The target is a SnoaL-like domain-containing protein from Nocardiopsis.

Target sequence: MGYPAERQRDLTVSALASTIGREHIRLSYEYLNRRDVEGYASLVDPVARFRGPGPRLARGPQAAAELLIGLLPETSTHTLHRIVIEDDQAAVSGTLTTADSTGHDFVDFFSISDHGLLLSWRRFLSA

Starting nanobody, numbered sequentially along the chain: EVQLQASGGGFVQPGGSLRLSCAASGATSSNYVMGWFRQAPGKEREFVSAIDNGRVERHYYADSVKGRFTISRDNSKNTVYLQMNSLRAEDTATYYCAWIDLRRLSSKDAYWGQGTQVTVSS

Folding the sequences together gives this model.
Amino acid sequence: MGYPAERQRDLTVSALASTIGREHIRLSYEYLNRRDVEGYASLVDPVARFRGPGPRLARGPQAAAELLIGLLPETSTHTLHRIVIEDDQAAVSGTLTTADSTGHDFVDFFSISDHGLLLSWRRFLSA
Amino acid sequence: EVQLQASGGGFVQPGGSLRLSCAASGATSSNYVMGWFRQAPGKEREFVSAIDNGRVERHYYADSVKGRFTISRDNSKNTVYLQMNSLRAEDTATYYCAWIDLRRLSSKDAYWGQGTQVTVSS
């Protein structure tokens, strides 16, 4: 027989929220590397706005996943070096390796929604 | 009203194993996380592990337990299990099952079960 659960605000829940956000960010690159649109979309907040190069803006999970996967060079792979998260903002540094073994360093910025899902994305590449 | 029944705590030597269970009932949300937090005397409660009920099921672990603890779920029984292997003295704590509505994650609200004691001592 279960016991009635006590509902209460507890600041230690914020550690869970941060952990969820970090894992979702890390998983997002695994899905990109596999070109898994559905997997990627499952990490994206319904009201997300992802900003691509130029005037491209994707709204919502499906469009965001299609945008990011569509930007990838064929047979490219992300390798992550660092994930830094503060509150609802994150920065990820890594290297995108293309088929000719050329590495391009990148930094991605994310915001994370109140539901632990990816809310925005912007990529900066080295010259 | 969410009801949580946690069990499986006990006394074990370092290196040993225990399995915690937490059964939930009365929940009305379909978008939630269940998990485990622990609190040692004189310390703040800390996150241990969690599992969501999403279409793509995800498992979350605190760094201190990765590789040693495994969370799993039996959907037919609405029950979450925490398999704790390679236990250390620093794992000694009261372990609390929690149910958290993902829509209210930012408000840091949780439903807490009664604790179950895990003691790891030589």

All structures and outcomes here are computed, and none has been confirmed by experiment.

## Trial 1: Leu105Thr and Tyr111Met

With Leu105Thr and Tyr111Met in the binder's CDR3, predicted affinity falls. In the parent, Leu105 rests against target Ala17, and Tyr111 lies across target Ala5 and Arg7. The variant has no reliable modelled pose. Both mutations remove hydrophobic surface, but either could be responsible, and neither is kept.

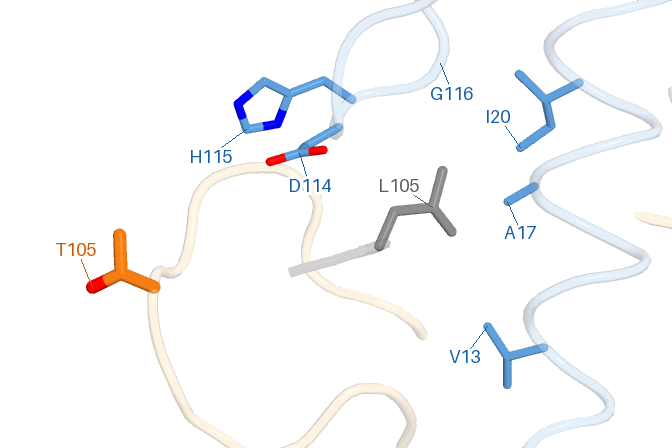
Leu105Thr overlaid on the parent's pose near target Val13, Ala17 and Ile20, with the old side chain gray, the new one orange and target residues blue. Dashes in these pictures mark polar contacts in a single prediction; the description keeps to bonds found in a majority of the models.

## Trial 2: Ser106His and Ser107Glu

The CDR3 pair Ser106His and Ser107Glu is predicted to be advantageous. His106 keeps the serine's contact with target Asp114 and adds a hydrogen bond to that residue's backbone. Glu107 retains the backbone hydrogen bond to target Arg9, and its charge may suit that neighbor. The new bond is a plausible explanation, though the mutations are not tested separately. Both carry forward.

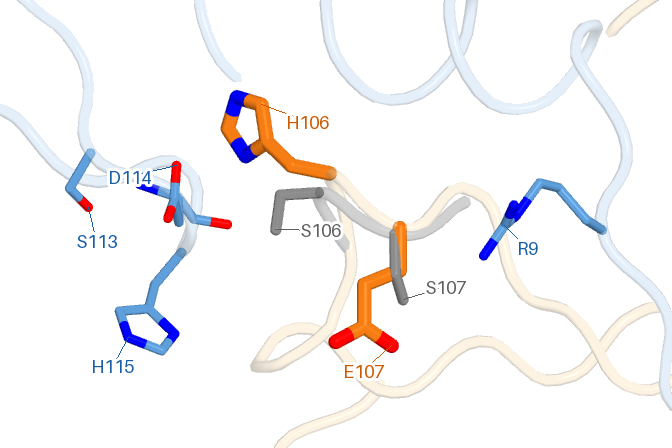
Ser106His and Ser107Glu beside target Arg9, Asp114 and His115.

## Trial 3: Arg104Asp and Ala110Leu

Predicted affinity falls sharply when CDR3 takes Arg104Asp and Ala110Leu. The parent's Arg104 sits near the like charge of target Arg7, so an acid looks reasonable on paper. Ala110, however, pairs its backbone with target Gln8, where leucine may be too bulky. No dependable pose emerges to distinguish the effects, and the parent stays.

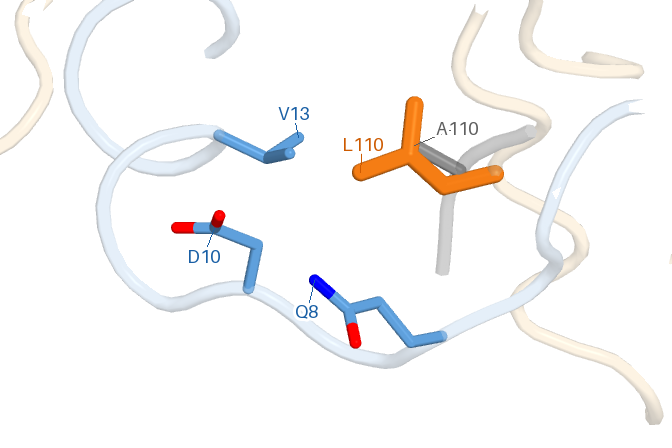
Ala110Leu overlaid on the parent's pose near target Gln8, Asp10 and Val13.

## Trial 4: Leu105Tyr

On its own, Leu105Tyr is predicted to be severely damaging. The binder's leucine meets Ala17 on a target helix, and with tyrosine the complex is no longer placed with confidence. A long, rigid ring with a hydroxyl probably fits this nonpolar spot poorly. Leu105 remains.

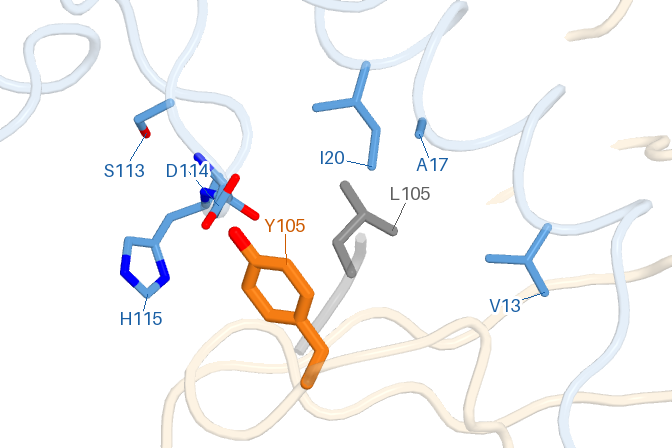
Leu105Tyr overlaid on the parent's pose near target Ala17, Ile20 and His115.

## Trial 5: Ile100Leu and Tyr111Asn

Combining Ile100Leu and Tyr111Asn in CDR3 makes predicted affinity fall steeply. The parent's Ile100 touches target Val13, while Tyr111 covers target Ala5 and Arg7. Trading an aromatic ring for a small amide is the more drastic change, but the altered branching at 100 could also matter. The variant's pose is uncertain, and both are discarded.

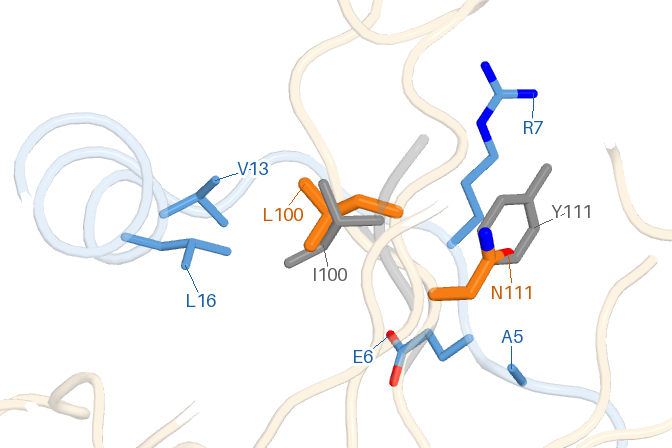
Ile100Leu and Tyr111Asn overlaid on the parent's pose near target Ala5, Arg7 and Val13.

## Trial 6: Val33Pro, Ala50Val and Arg103Gln

Val33Pro, Ala50Val and Arg103Gln, one in each CDR, are together predicted to be very damaging. In the parent, Val33 grazes target Leu16 and Ile20, Ala50 contacts target Leu16, and Arg103 leans on target His115. Proline could distort the backbone and valine could crowd the target helix, but without a trustworthy pose these are guesses. None is kept.

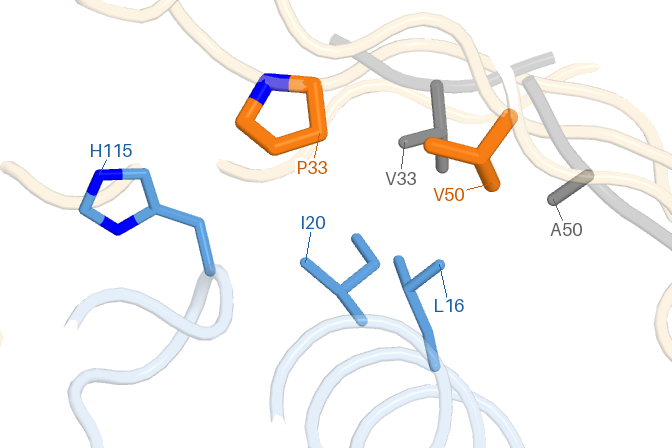
Val33Pro and Ala50Val near target Leu16 and Ile20.

## Trial 7: Arg103Ala

Predicted affinity rises with Arg103Ala alone. The arginine's contact with target His115 gives way to backbone hydrogen bonds to that residue from binder Ala103 and Leu102. Removing the long side chain may let CDR3 settle closer, apparently outweighing lost contacts with target Met1 and Ser14. This variant becomes the parent.

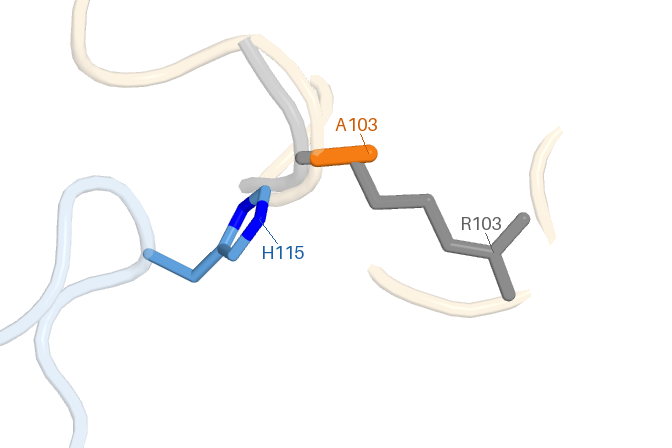
Arg103Ala next to target His115.

## Trial 8: Ala110Val

Ala110Val, a single CDR3 mutation, produces a large fall in predicted affinity. Valine reaches target Val13, but the backbone pairing with target Gln8 disappears. Binder Val2 and Gln3 also lose contacts with the target's N-terminal residues. The extra bulk seems to push the paired strands out of position, so Ala110 stays.

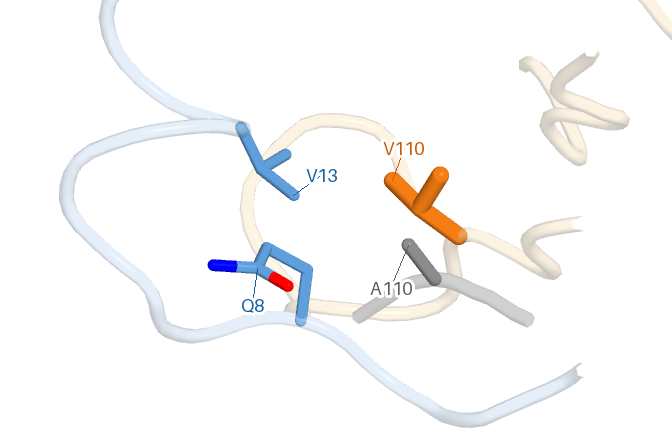
Ala110Val with target Gln8 and Val13.

## Trial 9: Val33Tyr and Arg58Lys

Val33Tyr in CDR1 with Arg58Lys in CDR2 is predicted to be advantageous. Where valine only brushed target Leu16, Tyr33 sits against target Ile20. Lys58 preserves the arginine's contacts with target Leu27 and Leu43 and its hydrogen bond to target Ser42, while fitting more closely against that serine. Binder Ala50 and Val56 also gain contacts. Fuller coverage of the target helices may explain the gain, and both mutations are retained.

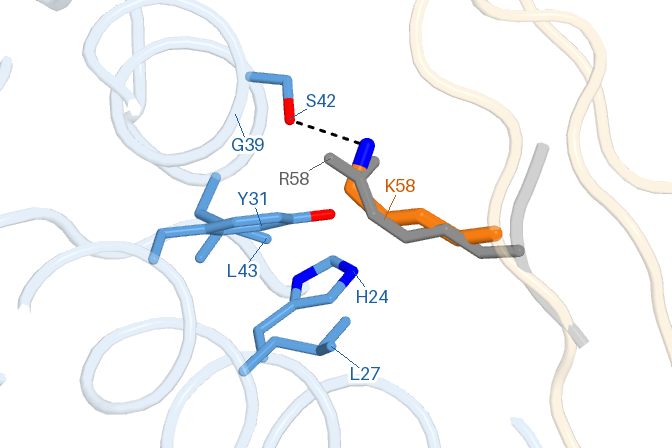
Arg58Lys among target Leu27, Ser42 and Leu43.

## Trial 10: Asp109Trp

Asp109Trp in CDR3 is predicted to be tolerated, with essentially no change in affinity. The aspartate's salt bridge to target Arg7 is replaced by a ring lying along target Arg7, Gln8 and Arg9. The broader contact seems to just offset the lost charge pair. The parent keeps Asp109.

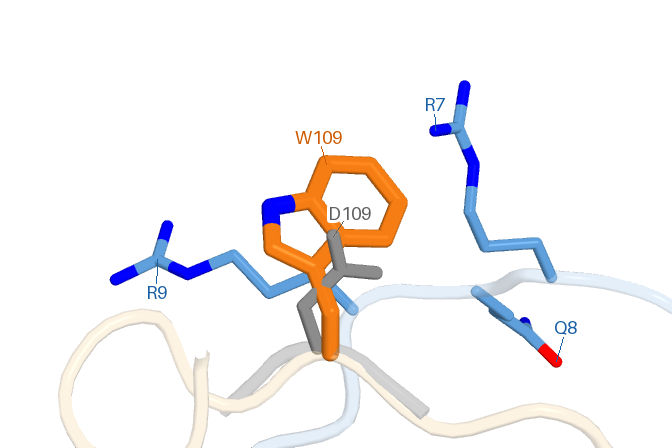
Asp109Trp alongside target Arg7, Gln8 and Arg9.

## Trial 11: Tyr33Asn and Glu107Asp

Predicted affinity falls a long way with Tyr33Asn and Glu107Asp. The first removes the binder's ring from target Ile20, and the second shortens the residue whose backbone bonds to target Arg9. A small amide seems a poor partner for isoleucine, but the pose is unresolved and Asp107 cannot be cleared. Both are dropped.

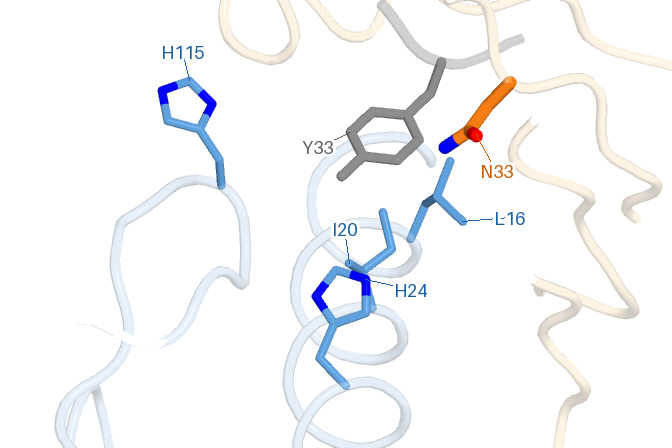
Tyr33Asn near target Leu16, Ile20 and His24.

## Trial 12: Ser29Phe, Leu102Glu and Asp109Trp

With Ser29Phe in CDR1 and Leu102Glu and Asp109Trp in CDR3, predicted affinity rises. Glu102 makes fuller contact with target His115 than leucine did, and binder Leu105 now reaches target Ile20. Trp109 again spans target Arg7 to Arg9, while position 29 has no persistent target contact before or after. Since Asp109Trp alone was neutral, the gain presumably needs at least one of its partners. All three enter the parent.

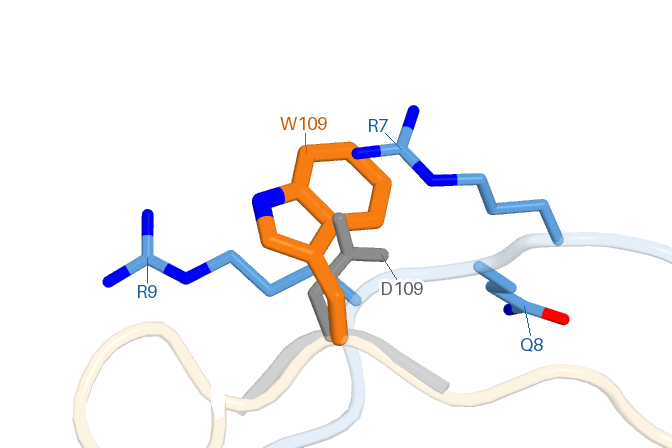
Asp109Trp against target Arg7, Gln8 and Arg9.

## Trial 13: Arg55Tyr and Tyr111Val

Arg55Tyr in CDR2 plus Tyr111Val in CDR3 is predicted to be highly damaging. Tyr55 still touches target Glu38 but cannot form the arginine's salt bridge. Val111 keeps contact with target Arg7 and loses target Ala5, and binder Val2 loses its backbone pairing with that alanine too. Either weakened region could account for the result, and the parent is unchanged.

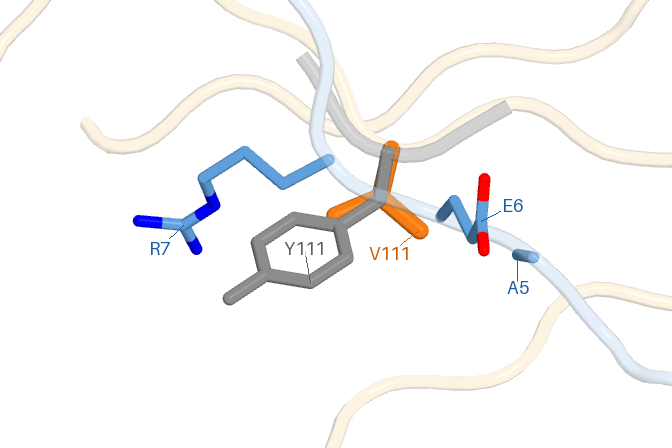
Tyr111Val near target Ala5, Glu6 and Arg7.

## Trial 14: Tyr33Ala, Leu105Thr and Lys108Gln

A large fall in predicted affinity follows Tyr33Ala, Leu105Thr and Lys108Gln. The first two shrink binder side chains that together cover target Leu16, Ala17 and Ile20. The third removes a positive charge near target Arg9, from a residue that also touches target Leu11 and pairs with the backbone of target Asp10. Lost hydrophobic contact may outweigh any electrostatic relief, though no credible pose is available to check. None carries forward.

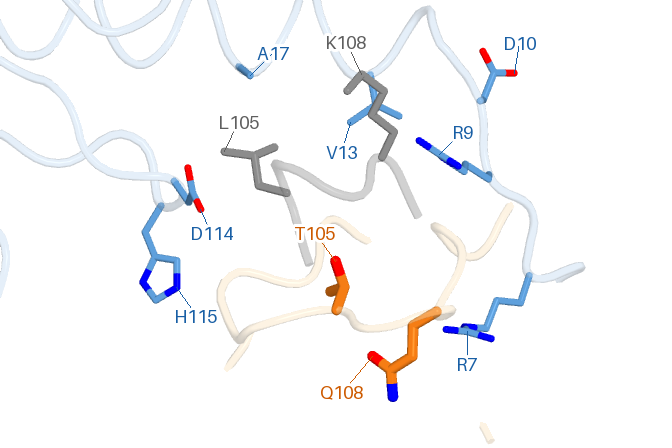
Leu105Thr and Lys108Gln overlaid on the parent's pose near target Arg9, Asp10 and Ala17.

## Trial 15: Val56Asn and Ala110Leu

Val56Asn in CDR2 and Ala110Leu in CDR3 are predicted to be strongly damaging. Asn56 only skims target Glu38, Gly39 and Ser42, where valine sat snugly. Leu110 repeats the pattern of Val110, touching target Val13 and losing the backbone pairing with target Gln8. The salt bridge from binder Arg45 to target Asp10 also goes. This fits a size limit at 110, although Asn56 may contribute. Both are set aside.

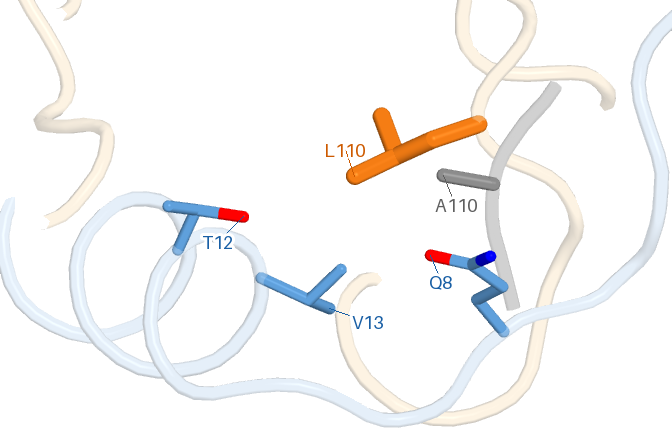
Ala110Leu near target Gln8, Thr12 and Val13.

## Trial 16: Ala103Arg, His106Ser and Trp109Asn

Under Ala103Arg, His106Ser and Trp109Asn, all in CDR3, predicted affinity falls. Position 103 stays marginal to target His115, and Ser106 still touches target Asp114. Asn109 hydrogen-bonds to the backbone of target Arg9 but gives up target Arg7 and Gln8, while binder Glu102 loses its contact with target His115. Restoring Arg103 may contribute, given trial 7, as may the narrower coverage at 109. The parent stands.

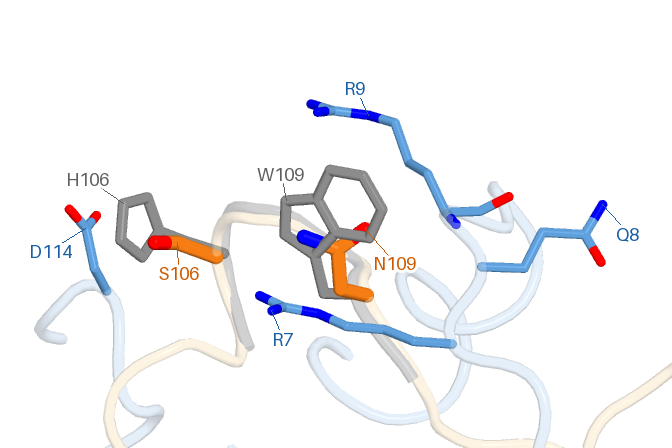
His106Ser and Trp109Asn with target Arg7, Gln8, Arg9 and Asp114.

## Trial 17: Val56Arg and His59Lys

The CDR2 mutations Val56Arg and His59Lys are predicted to be damaging. Arg56 keeps the valine's contacts and adds salt bridges to target Asp36 and Glu38, while position 59 remains at the fringe of target Glu23. These local contacts do not explain the loss. Shifts elsewhere might, since binder Leu105 leaves target Ile20, among other rearrangements. Neither mutation is adopted.

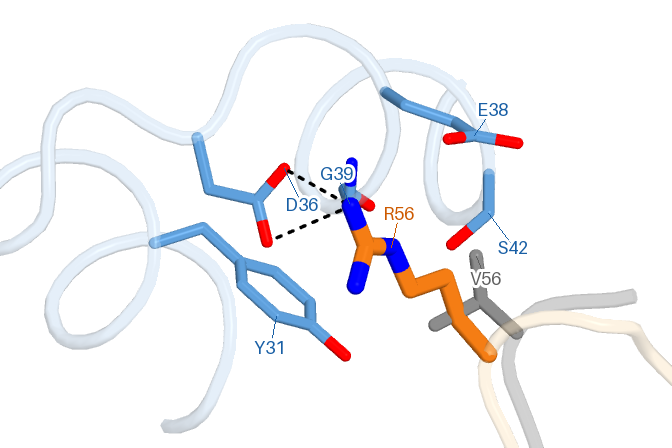
Val56Arg near target Asp36, Glu38, Gly39 and Ser42.

## Trial 18: Tyr33Ser

Tyr33Ser by itself makes predicted affinity fall drastically. It removes the binder's ring from target Ile20, and the complex no longer has a well-defined pose. The starting valine supported a pose with little direct contact, so a ring is not the only option. More likely, this position needs some nonpolar bulk, which also fits the variants carrying asparagine or alanine. Tyr33 is retained.

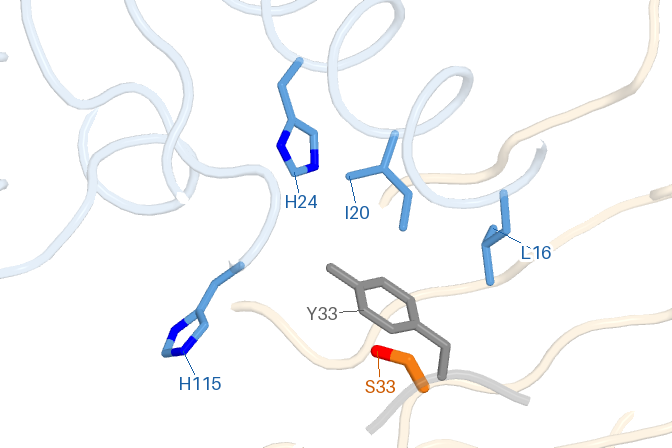
Tyr33Ser overlaid on the parent's pose near target Leu16, Ile20 and His24.

## The resulting design

The best design comes from trial 12 and carries Ser29Phe, Val33Tyr, Arg58Lys, Leu102Glu, Arg103Ala, Ser106His, Ser107Glu and Asp109Trp. Its predicted affinity is far above that of the starting nanobody, and its interface is modelled with confidence.

Final sequence: EVQLQASGGGFVQPGGSLRLSCAASGATFSNYYMGWFRQAPGKEREFVSAIDNGRVEKHYYADSVKGRFTISRDNSKNTVYLQMNSLRAEDTATYYCAWIDEARLHEKWAYWGQGTQVTVSS

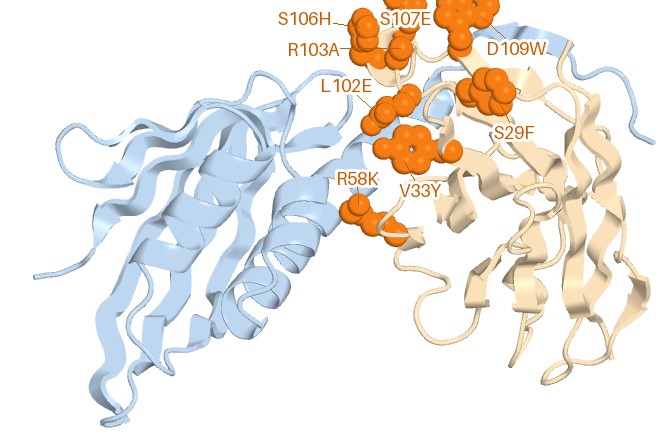
The whole final complex, with the target pale blue, the binder pale orange and side chains that differ from the start as orange spheres.

## What this target wants from a binder

The predictions favor backbone pairing along the target's N-terminal stretch, with binder Val2, Leu4, Lys108, Ala110 and Trp112 meeting target Ala5, Tyr3, Asp10, Gln8 and Glu6, respectively. Binder position 110 does best small. Tyr111 appears worth keeping, though it was only replaced alongside other mutations, and position 109 accepts either aspartate or tryptophan.

On the target helix from Thr12 to His24, they favor nonpolar cover from binder Tyr33, Phe37, Phe47, Ala50, Tyr60 and Leu105. Near target Asp114 and His115, alanine is preferred to arginine at binder position 103, while Glu102, His106 and the neighboring Glu107 have support only in combinations. The best model also holds salt bridges from binder Arg45 to target Asp10 and from binder Arg55 to target Glu38, with binder Val56 and Lys58 against target Ser42.

The predictions argue against bulk at binder position 110, small polar residues at 33 and tyrosine at 105. They also caution against adding a salt bridge or hydrophobic contact at the cost of the existing backbone pairing or helix coverage.